Design review of a minibinder against a Halolamina pelagica flagellar protein

The target was the putative archaeal flagellar protein D/E from Halolamina pelagica, possibly a single domain of it.

Target sequence: MLLETIPDGYAGEVLVMEWLATLMERSGPAGAFRAVDYYENVGWISPTVEQRLVDVIGGPALDVFVDPTQPREPTAEEHAVSHEYLRVMARMNEI

The site was a mostly helical surface, with nonpolar side chains bordered by charged ones. An 84-residue minibinder met it through its own helices 3 and 4.

Starting binder sequence: SPVEELEELLEELKSADPNSPEFIEVLKEFVSILKENFSPDMISVKRSFIHQLVTVMLKMSEEQEKEVLPYLQEIQDIFELIAN

This is the structural model for those sequences.
């Protein structure tokens, strides 16, 4: 398990918002939902983290223009970027 | 002022290569100033520090991360003491 919980406070807010905005711009909301589900399935994130990320993707807090007509599968490069965000969040939890 | 010194160090962290020895020296100076000027006024730089930290850590190697972690822990501990 790489990330059990999202860091408390401002660090978690910045990391989640920047990460999910990037992911949604590249893969759309549907691609972001599939990516987050995949990360839980492979043990990168806990079910608690997954649920919070799903709530952010579906909520009004993230104002990202996306093309709803053609969701794309996240690429291996996009998964590598996601892994870096998760690594940094895990480190913030250790601080 | 100590706050201005800390803000200048945050700009140095932003411009420095996060994988360089210089980055570590800037963090050490940040810790030193926080310890010498421990006061509630220092909380004003906490948000800027966290923002800068997450930005640079995205570009940091795992090896450098290990070197940096003790200093980050110390800074966070100081900010927690100030907030409580």
């Amino acid at each position: 398990m790489l990330l059990e919980t999202i860091p408390d406070g401002y660090a978690g807010e910045v990391l989640v918002m920047e990460w999910l905005a990037t992911l949604m711009e590249r893969s759309g909301p549907a691609g972001a939902f599939r990516a987050v589900d995949y990360y839980e399935n492979v043990g990168w994130i806990s079910p608690t983290v997954e649920q919070r990320l799903v709530d952010v993707i579906g909520g009004p807090a993230l104002d990202v223009f996306v093309d709803p007509t053609q969701p794309r599968e996240p690429t291996a490069e996009e998964h590598a970027v996601s892994h870096e965000y998760l690594r940094v969040m895990a480190r913030m939890n250790e601080i | 002022s100590p706050v201005e010194e800390l803000e200048e160090l945050l700009e140095e962290l932003k411009s420095a290569d996060p994988n360089s020895p210089e980055f570590i020296e800037v963090l050490k100076e940040f810790v030193s100033i926080l310890k010498e000027n421990f006061s509630p006024d220092m909380i004003s730089v906490k948000r800027s520090f966290i923002h800068q930290l997450v930005t640079v850590m995205l570009k940091m190697s795992e090896e450098q991360e290990k070197e940096v972690l003790p200093y980050l822990q110390e800074i966070q501990d100081i900010f927690e003491l100030i907030a409580n």

At the outset, binder helix 3 ran from target Tyr10 and Ala11 across to Tyr85 and Val88, while helix 4 met target Arg87, Arg91 and Ile95. Each step applied mutations to the baseline, meaning the best binder so far. All structures and effects on binding were computed, not measured, and may be mistaken.

Step 1. R47L + E62Q + E65A sent computed binding sharply down. Binder Arg47 had rested on target Tyr10, and Glu65 had formed salt bridges with target Arg87 and Arg91, which Glu62 only grazed. The variant had no reliable placement on the target. Removing two acids beside those arginines may have hurt, but that could not be separated from the change at Arg47.

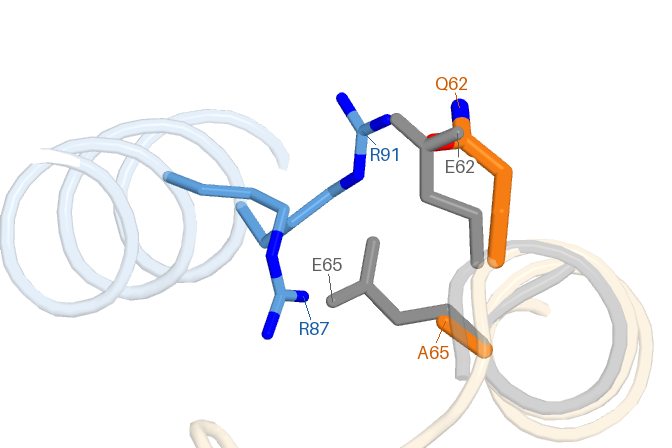
E65A and E62Q overlaid on the earlier pose, with old side chains gray, new ones orange, and target Arg87 and Arg91 blue. Only one of the repeated predictions is pictured each time, with dashes for its possible hydrogen bonds; the discussion ignores those that don't recur across predictions.

Step 2. With I50V + L53Y + L69V, the design was predicted to bind much more weakly. Binder Ile50 had covered target Tyr10 and Ala11, while Leu53 and Leu69 had met target Met92 and Ile95, respectively. No dependable complex emerged. Shortening two side chains while enlarging a third plausibly spoiled the nonpolar fit.

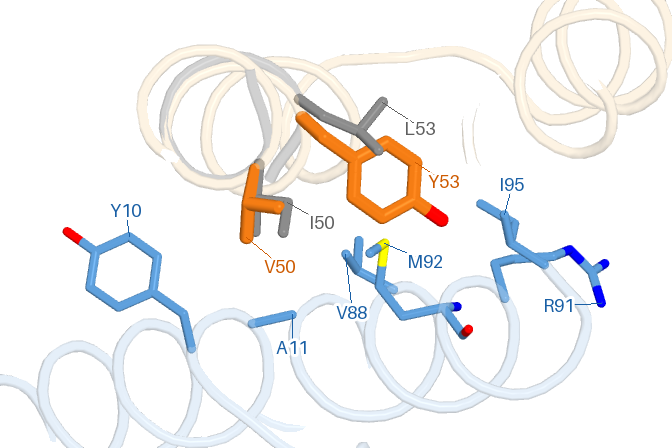
I50V and L53Y on the earlier pose, with target Tyr10, Ala11, Met92 and Ile95.

Step 3. E36Q + T55R + L58F + K66E was computed to be favorable and became the baseline. Binder Phe58 kept the leucine's contacts with target Tyr85 and Val88 and also reached Leu15 and Glu84. Glu66 formed a salt bridge with target Arg91, where lysine had made no lasting contact. Positions 36 and 55 had no steady partner before or after, so the broader ring and the charge reversal were the likeliest contributors.

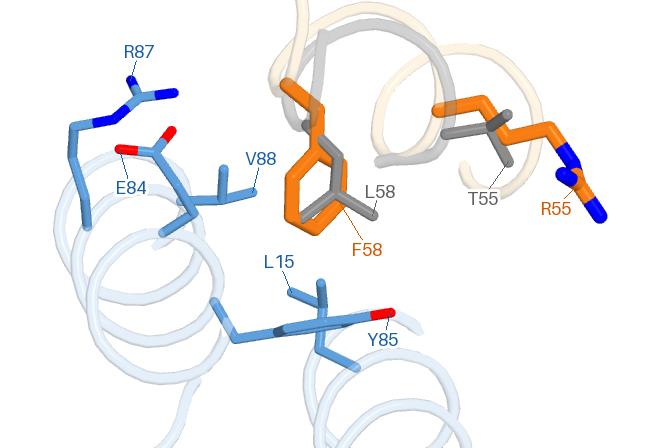
L58F and T55R with target Leu15, Glu84, Tyr85, Arg87 and Val88.

Step 4. Computed binding fell steeply with R47M + V54Y + E62R. Binder Val54 had sat against target Ala11 and Leu15, perhaps leaving too little room for tyrosine. The other mutations altered the contact with target Tyr10 and put a positive charge near target Arg91. Without a trustworthy pose, these explanations remained inferences.

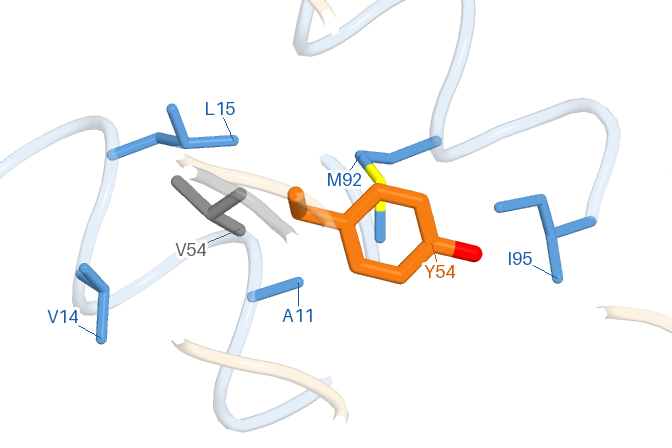
V54Y on the earlier pose, with target Ala11, Val14, Leu15, Met92 and Ile95.

Step 5. L53F + E65H + L69Q was computed to be strongly unfavorable, and its placement was uncertain. The two binder leucines had touched target Met92 and Ile95, and Glu65 had paired with both target arginines. Histidine lacks that negative charge, and polar glutamine was probably a poor partner for target Ile95.

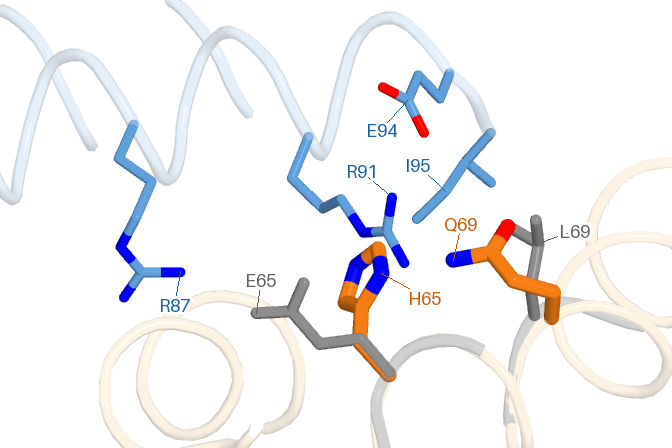
E65H and L69Q on the earlier pose, with target Arg87, Arg91, Glu94 and Ile95.

Step 6. The R47E + L53V + M57V variant was predicted to bind far more weakly. Binder Met57 had lain against target Val88 and Arg91 and made a backbone hydrogen bond with Arg87. Arg47 and Leu53 had covered target Tyr10 and Met92. All three replacements were shorter, suggesting lost packing, although no credible pose showed which mattered.

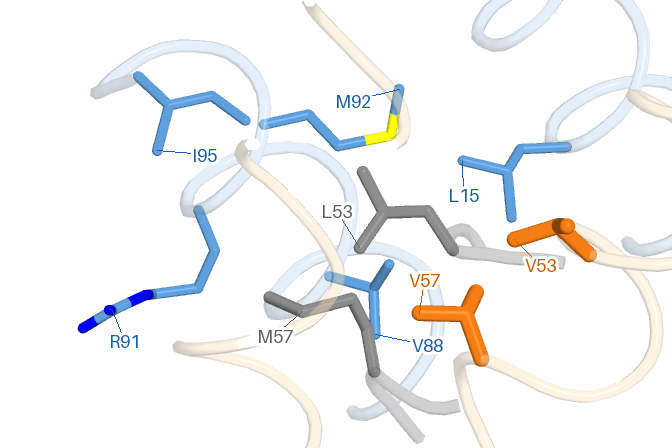
M57V and L53V with target Leu15, Val88, Arg91, Met92 and Ile95.

Step 7. R47M + F58R + E62I lowered computed binding greatly and left the pose unresolved. Binder Phe58 had occupied a largely nonpolar patch formed by target Leu15, Glu84, Tyr85 and Val88, where burying arginine would probably be costly. Replacing Arg47 beside target Tyr10, or Glu62 near target Arg91, may have added to the loss.

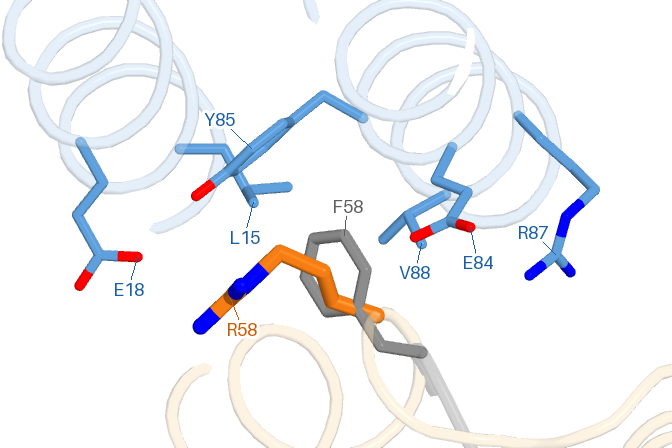
F58R with target Leu15, Glu18, Glu84, Tyr85, Arg87 and Val88.

Step 8. For L53Y + F58G + Q76N, the prediction was much weaker binding. No convincing complex was found. Glycine removed the ring that had covered target Tyr85 and Val88, and it also tends to destabilize helices. Tyrosine added bulk where binder Leu53 had met target Met92, while Gln76 had only brushed target Ile95.

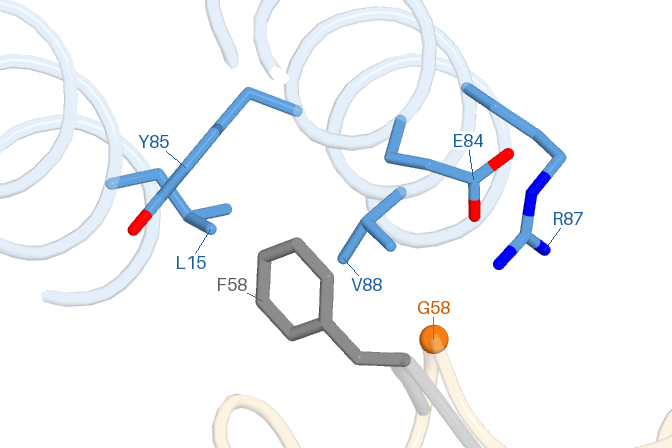
F58G on the earlier pose, with target Leu15, Glu84, Tyr85 and Val88.

Step 9. R47V + E62D + L72V was computed to be very unfavorable, with no settled pose. Binder Arg47 and Leu72 had touched target Tyr10 and Ile95, and Glu62 had scarcely reached target Arg91. Valine and aspartate are shorter and less suited to helices than the residues they replaced, so both reach and helix stability may have suffered.

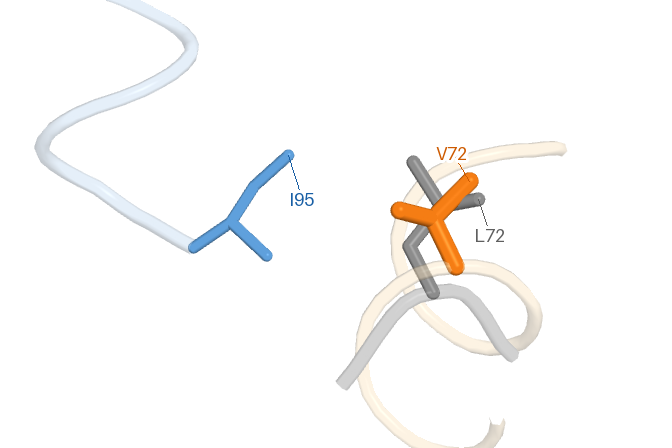
L72V with target Ile95.

Step 10. After R47I + L53W + L72F, computed binding dropped far below the baseline. Aromatic rings replaced the binder leucines facing target Met92 and Ile95, and the variant could not be placed reliably. Crowding was one possibility, but the loss of Arg47 against target Tyr10 again confounded the result.

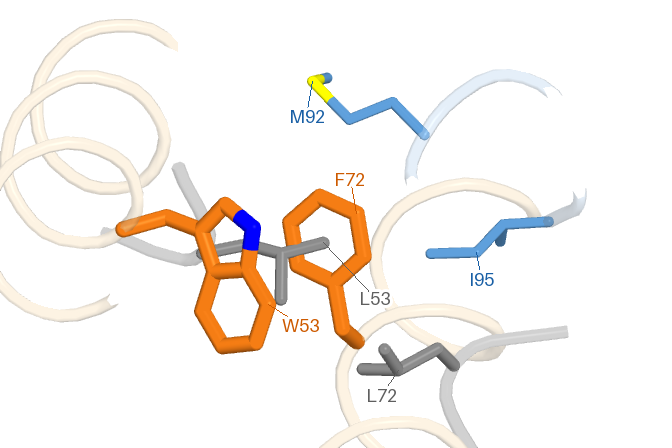
L72F and L53W with target Met92 and Ile95.

Step 11. M57V + E65R + Q73V was predicted to bind more tightly and was carried forward. The pose shifted. Where binder Glu65 had paired with the target arginines, Arg65 paired with target Glu84 and leaned on Val88, despite lying near Arg87. Binder Glu62 took over the salt bridge to target Arg87. Val73 met target Met92 and Ile95, whereas glutamine had only skimmed Glu94, and binder His51 and Val54 both gained target Val14. In exchange, Val57 had no steady contact, and Leu53 and Leu72 left target Met92 and Ile95. The gain seemed to belong to the rearrangement as a whole. M57V had also appeared in step 6, so it was tolerable in at least some company.

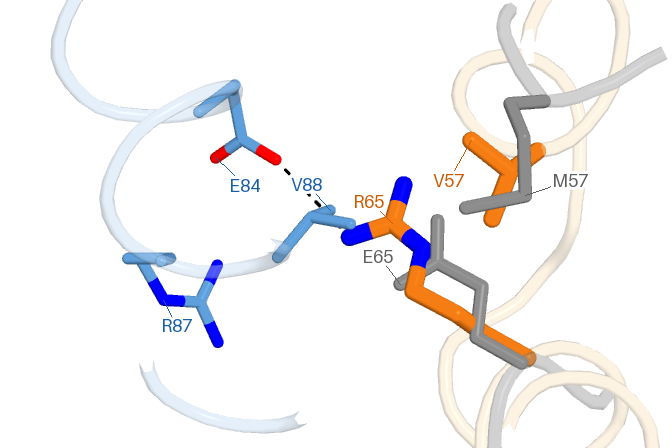
E65R and M57V with target Glu84, Arg87 and Val88, the old binder overlaid on the new pose.

Step 12. E62L + E66S drove computed binding down by a wide margin. The two binder glutamates had formed salt bridges with target Arg87 and Arg91, and neither replacement could supply that charge. The pose became uncertain, consistent with a need for at least one acid opposite these arginines.

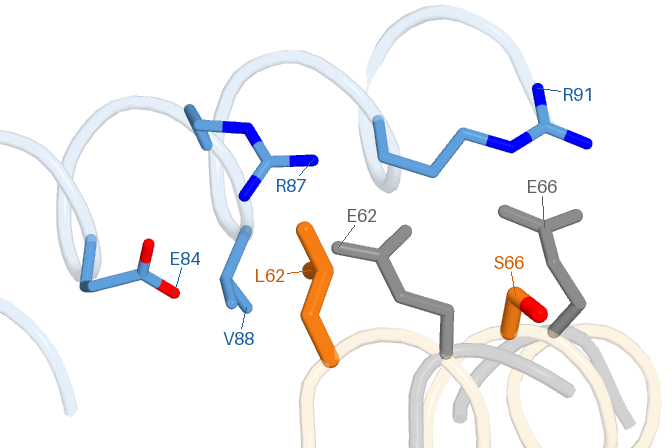
E62L and E66S on the earlier pose, with target Glu84, Arg87, Val88 and Arg91.

Step 13. H51K + R65Q left computed binding about unchanged, and the baseline stayed. Binder Lys51 kept target Val14 and touched Tyr10, but lost the histidine's hydrogen bond to Glu18. Gln65 exchanged contacts with target Glu84 and Val88 for a hydrogen bond to Arg87, and binder Glu62 lost its salt bridge. The new contacts and relief from arginine repulsion may have offset those losses.

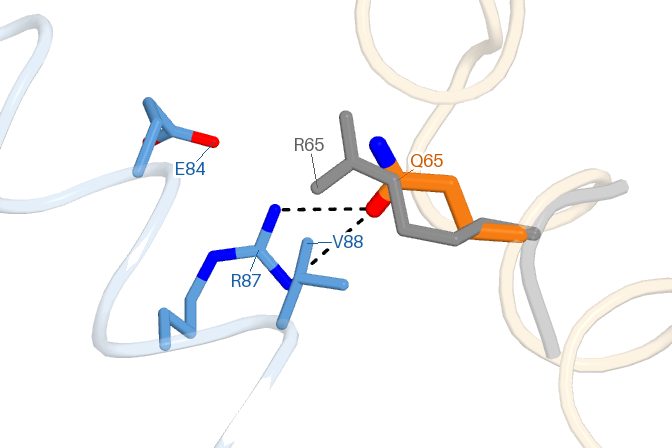
R65Q with target Glu84, Arg87 and Val88.

Step 14. I50S + H51I + E62W + V73Y was computed to be highly unfavorable and gave no dependable pose. Serine offered less nonpolar surface to target Tyr10 and Ala11, isoleucine could not hydrogen bond to target Glu18, and tryptophan could not form a salt bridge with target Arg87. Tyrosine added bulk beside target Met92 and Ile95. Any of these could have contributed.

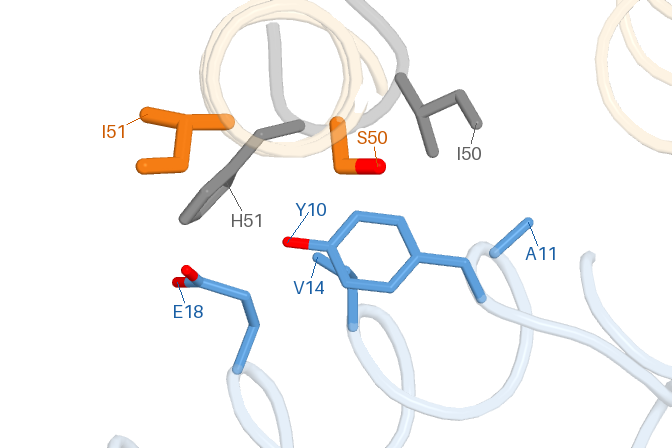
H51I and I50S on the earlier pose, with target Tyr10, Ala11, Val14 and Glu18.

Step 15. Computed binding went up with H51E + Q76S, which became the baseline. Binder Glu51 stayed against target Val14, but its hydrogen bond went to Tyr10 instead of Glu18. Ser76 preserved the hydrogen bonds that glutamine had by then made to the target backbone at Asp8, Tyr10 and Ala11, and rested on Ala11 instead of Gly9. Binder Leu69 also gained target Met92. The smaller serine may have let helix 4 sit closer, although neither mutation was tested alone.

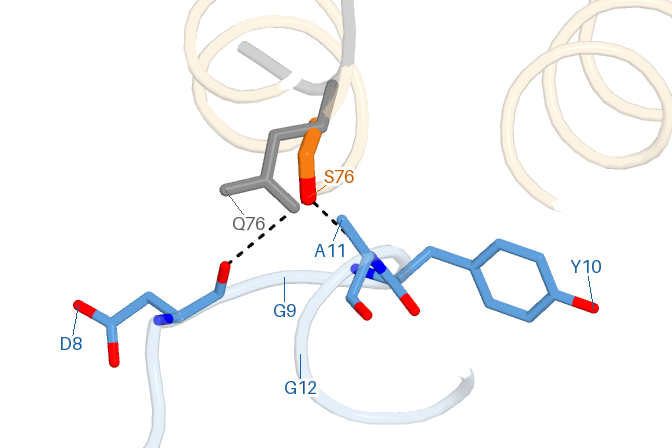
Q76S with target Asp8, Gly9, Tyr10, Ala11 and Gly12.

Step 16. With E62Q + L72E + E80D, the binder was predicted to bind far more weakly. Its Leu72 had come to lie against target Ala11 and Met92, probably a poor setting for a carboxylate. Glutamine removed the charge paired with target Arg87, while Glu80 had only lightly touched target Gly9 and Tyr10. No reliable structure distinguished these effects.

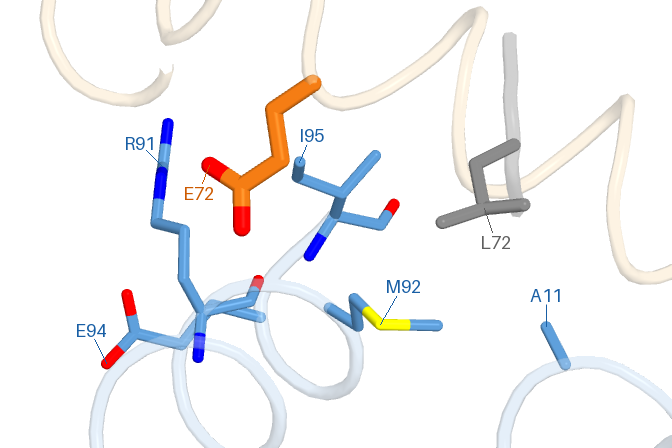
L72E on the earlier pose, with target Ala11, Arg91, Met92, Glu94 and Ile95.

Step 17. K46M + F58L + L69F raised computed binding and was kept. Binder Phe69 retained target Arg91 and Met92 and added Val88 and Ile95. Leu58, restored to its starting identity, touched only target Glu84 and Tyr85, and position 46 still had no steady partner. Binder Val54, Val57 and Phe79 gained target Glu18, Val88 and Tyr10, respectively, while Glu51, Arg65 and Glu66 lost some packing. The ring at 69 plausibly more than compensated for the one removed at 58.

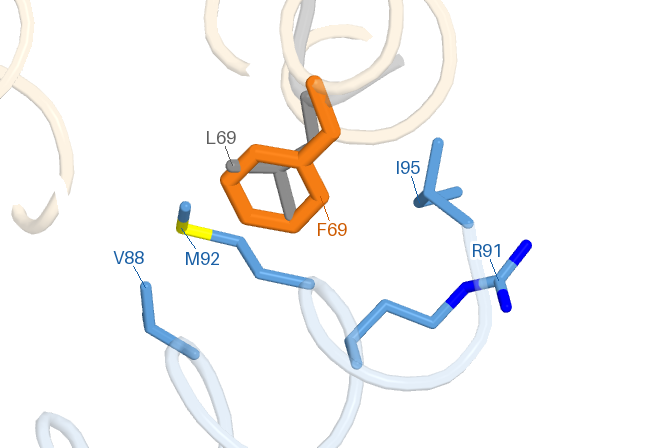
L69F with target Val88, Arg91, Met92 and Ile95.

Step 18. V57F + V73Y + E80M was computed to be strongly unfavorable. Binder Phe57 only skimmed target Leu15, Val88 and Met92, whereas valine had sat against Val88. Met80 lost the glutamate's contact with target Gly9 and its hydrogen bond to the Tyr10 backbone. Tyr73 kept target Ile95 and hydrogen bonded to the Met92 backbone, and binder Arg65 regained target Val88. However, binder Val54, Phe69 and Pro70 lost target Glu18, Val88 and Ile95, respectively, suggesting that the added bulk disturbed the surrounding fit.

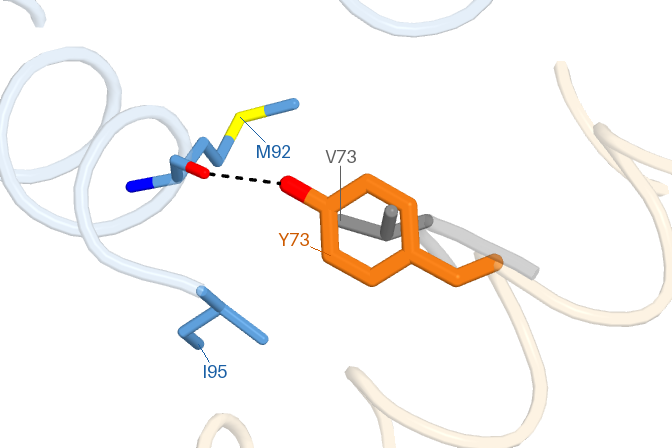
V73Y with target Met92 and Ile95.

The best design came from step 17 and was predicted to bind far more tightly than the start. It carried E36Q + K46M + H51E + T55R + M57V + E65R + K66E + L69F + Q73V + Q76S.

Final binder sequence: SPVEELEELLEELKSADPNSPEFIEVLKEFVSILKQNFSPDMISVMRSFIEQLVRVVLKMSEEQREEVFPYLVEISDIFELIAN

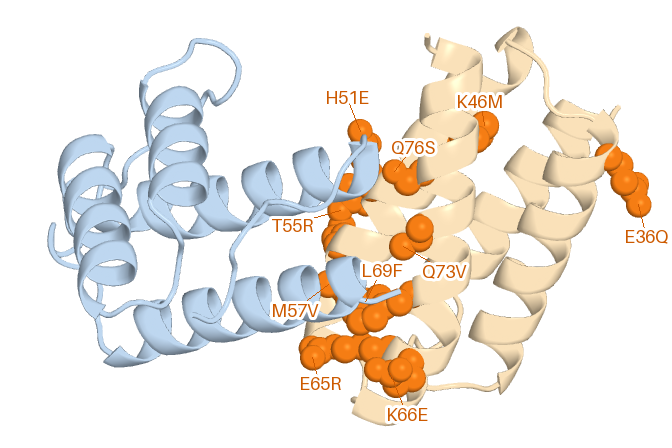
The final complex, with the target pale blue, the binder pale orange and side chains that differ from the start as orange spheres.

Overall, the predictions favored a closely fitted nonpolar center. Binder Phe69, supported by Val57, Pro70, Leu72 and Val73, covered the target surface around Val88, Met92 and Ile95, while leucine or phenylalanine at 58 suited target Tyr85. Aliphatic Ile50 and Val54 met the target stretch from Tyr10 to Glu18. Target Tyr10 also received packing from binder Arg47 and Phe79, a hydrogen bond from Glu51, and hydrogen bonds to its backbone from Ser76 and Glu80. At the charged edge, the predictions favored binder acids at 62 and 66 opposite target Arg87 and Arg91. Arg65 paired with target Glu84, although glutamine there was tolerated alongside H51K.

The predictions disfavored every variant that replaced binder Arg47, Ile50, Leu53, Glu62, Leu72 or Glu80. They also disfavored those with aromatic rings at 54, 57 or 73, arginine or glycine at 58, or valine or glutamine at 69. Because mutations always came in groups, these preferences applied to combinations and did not establish any single residue as essential.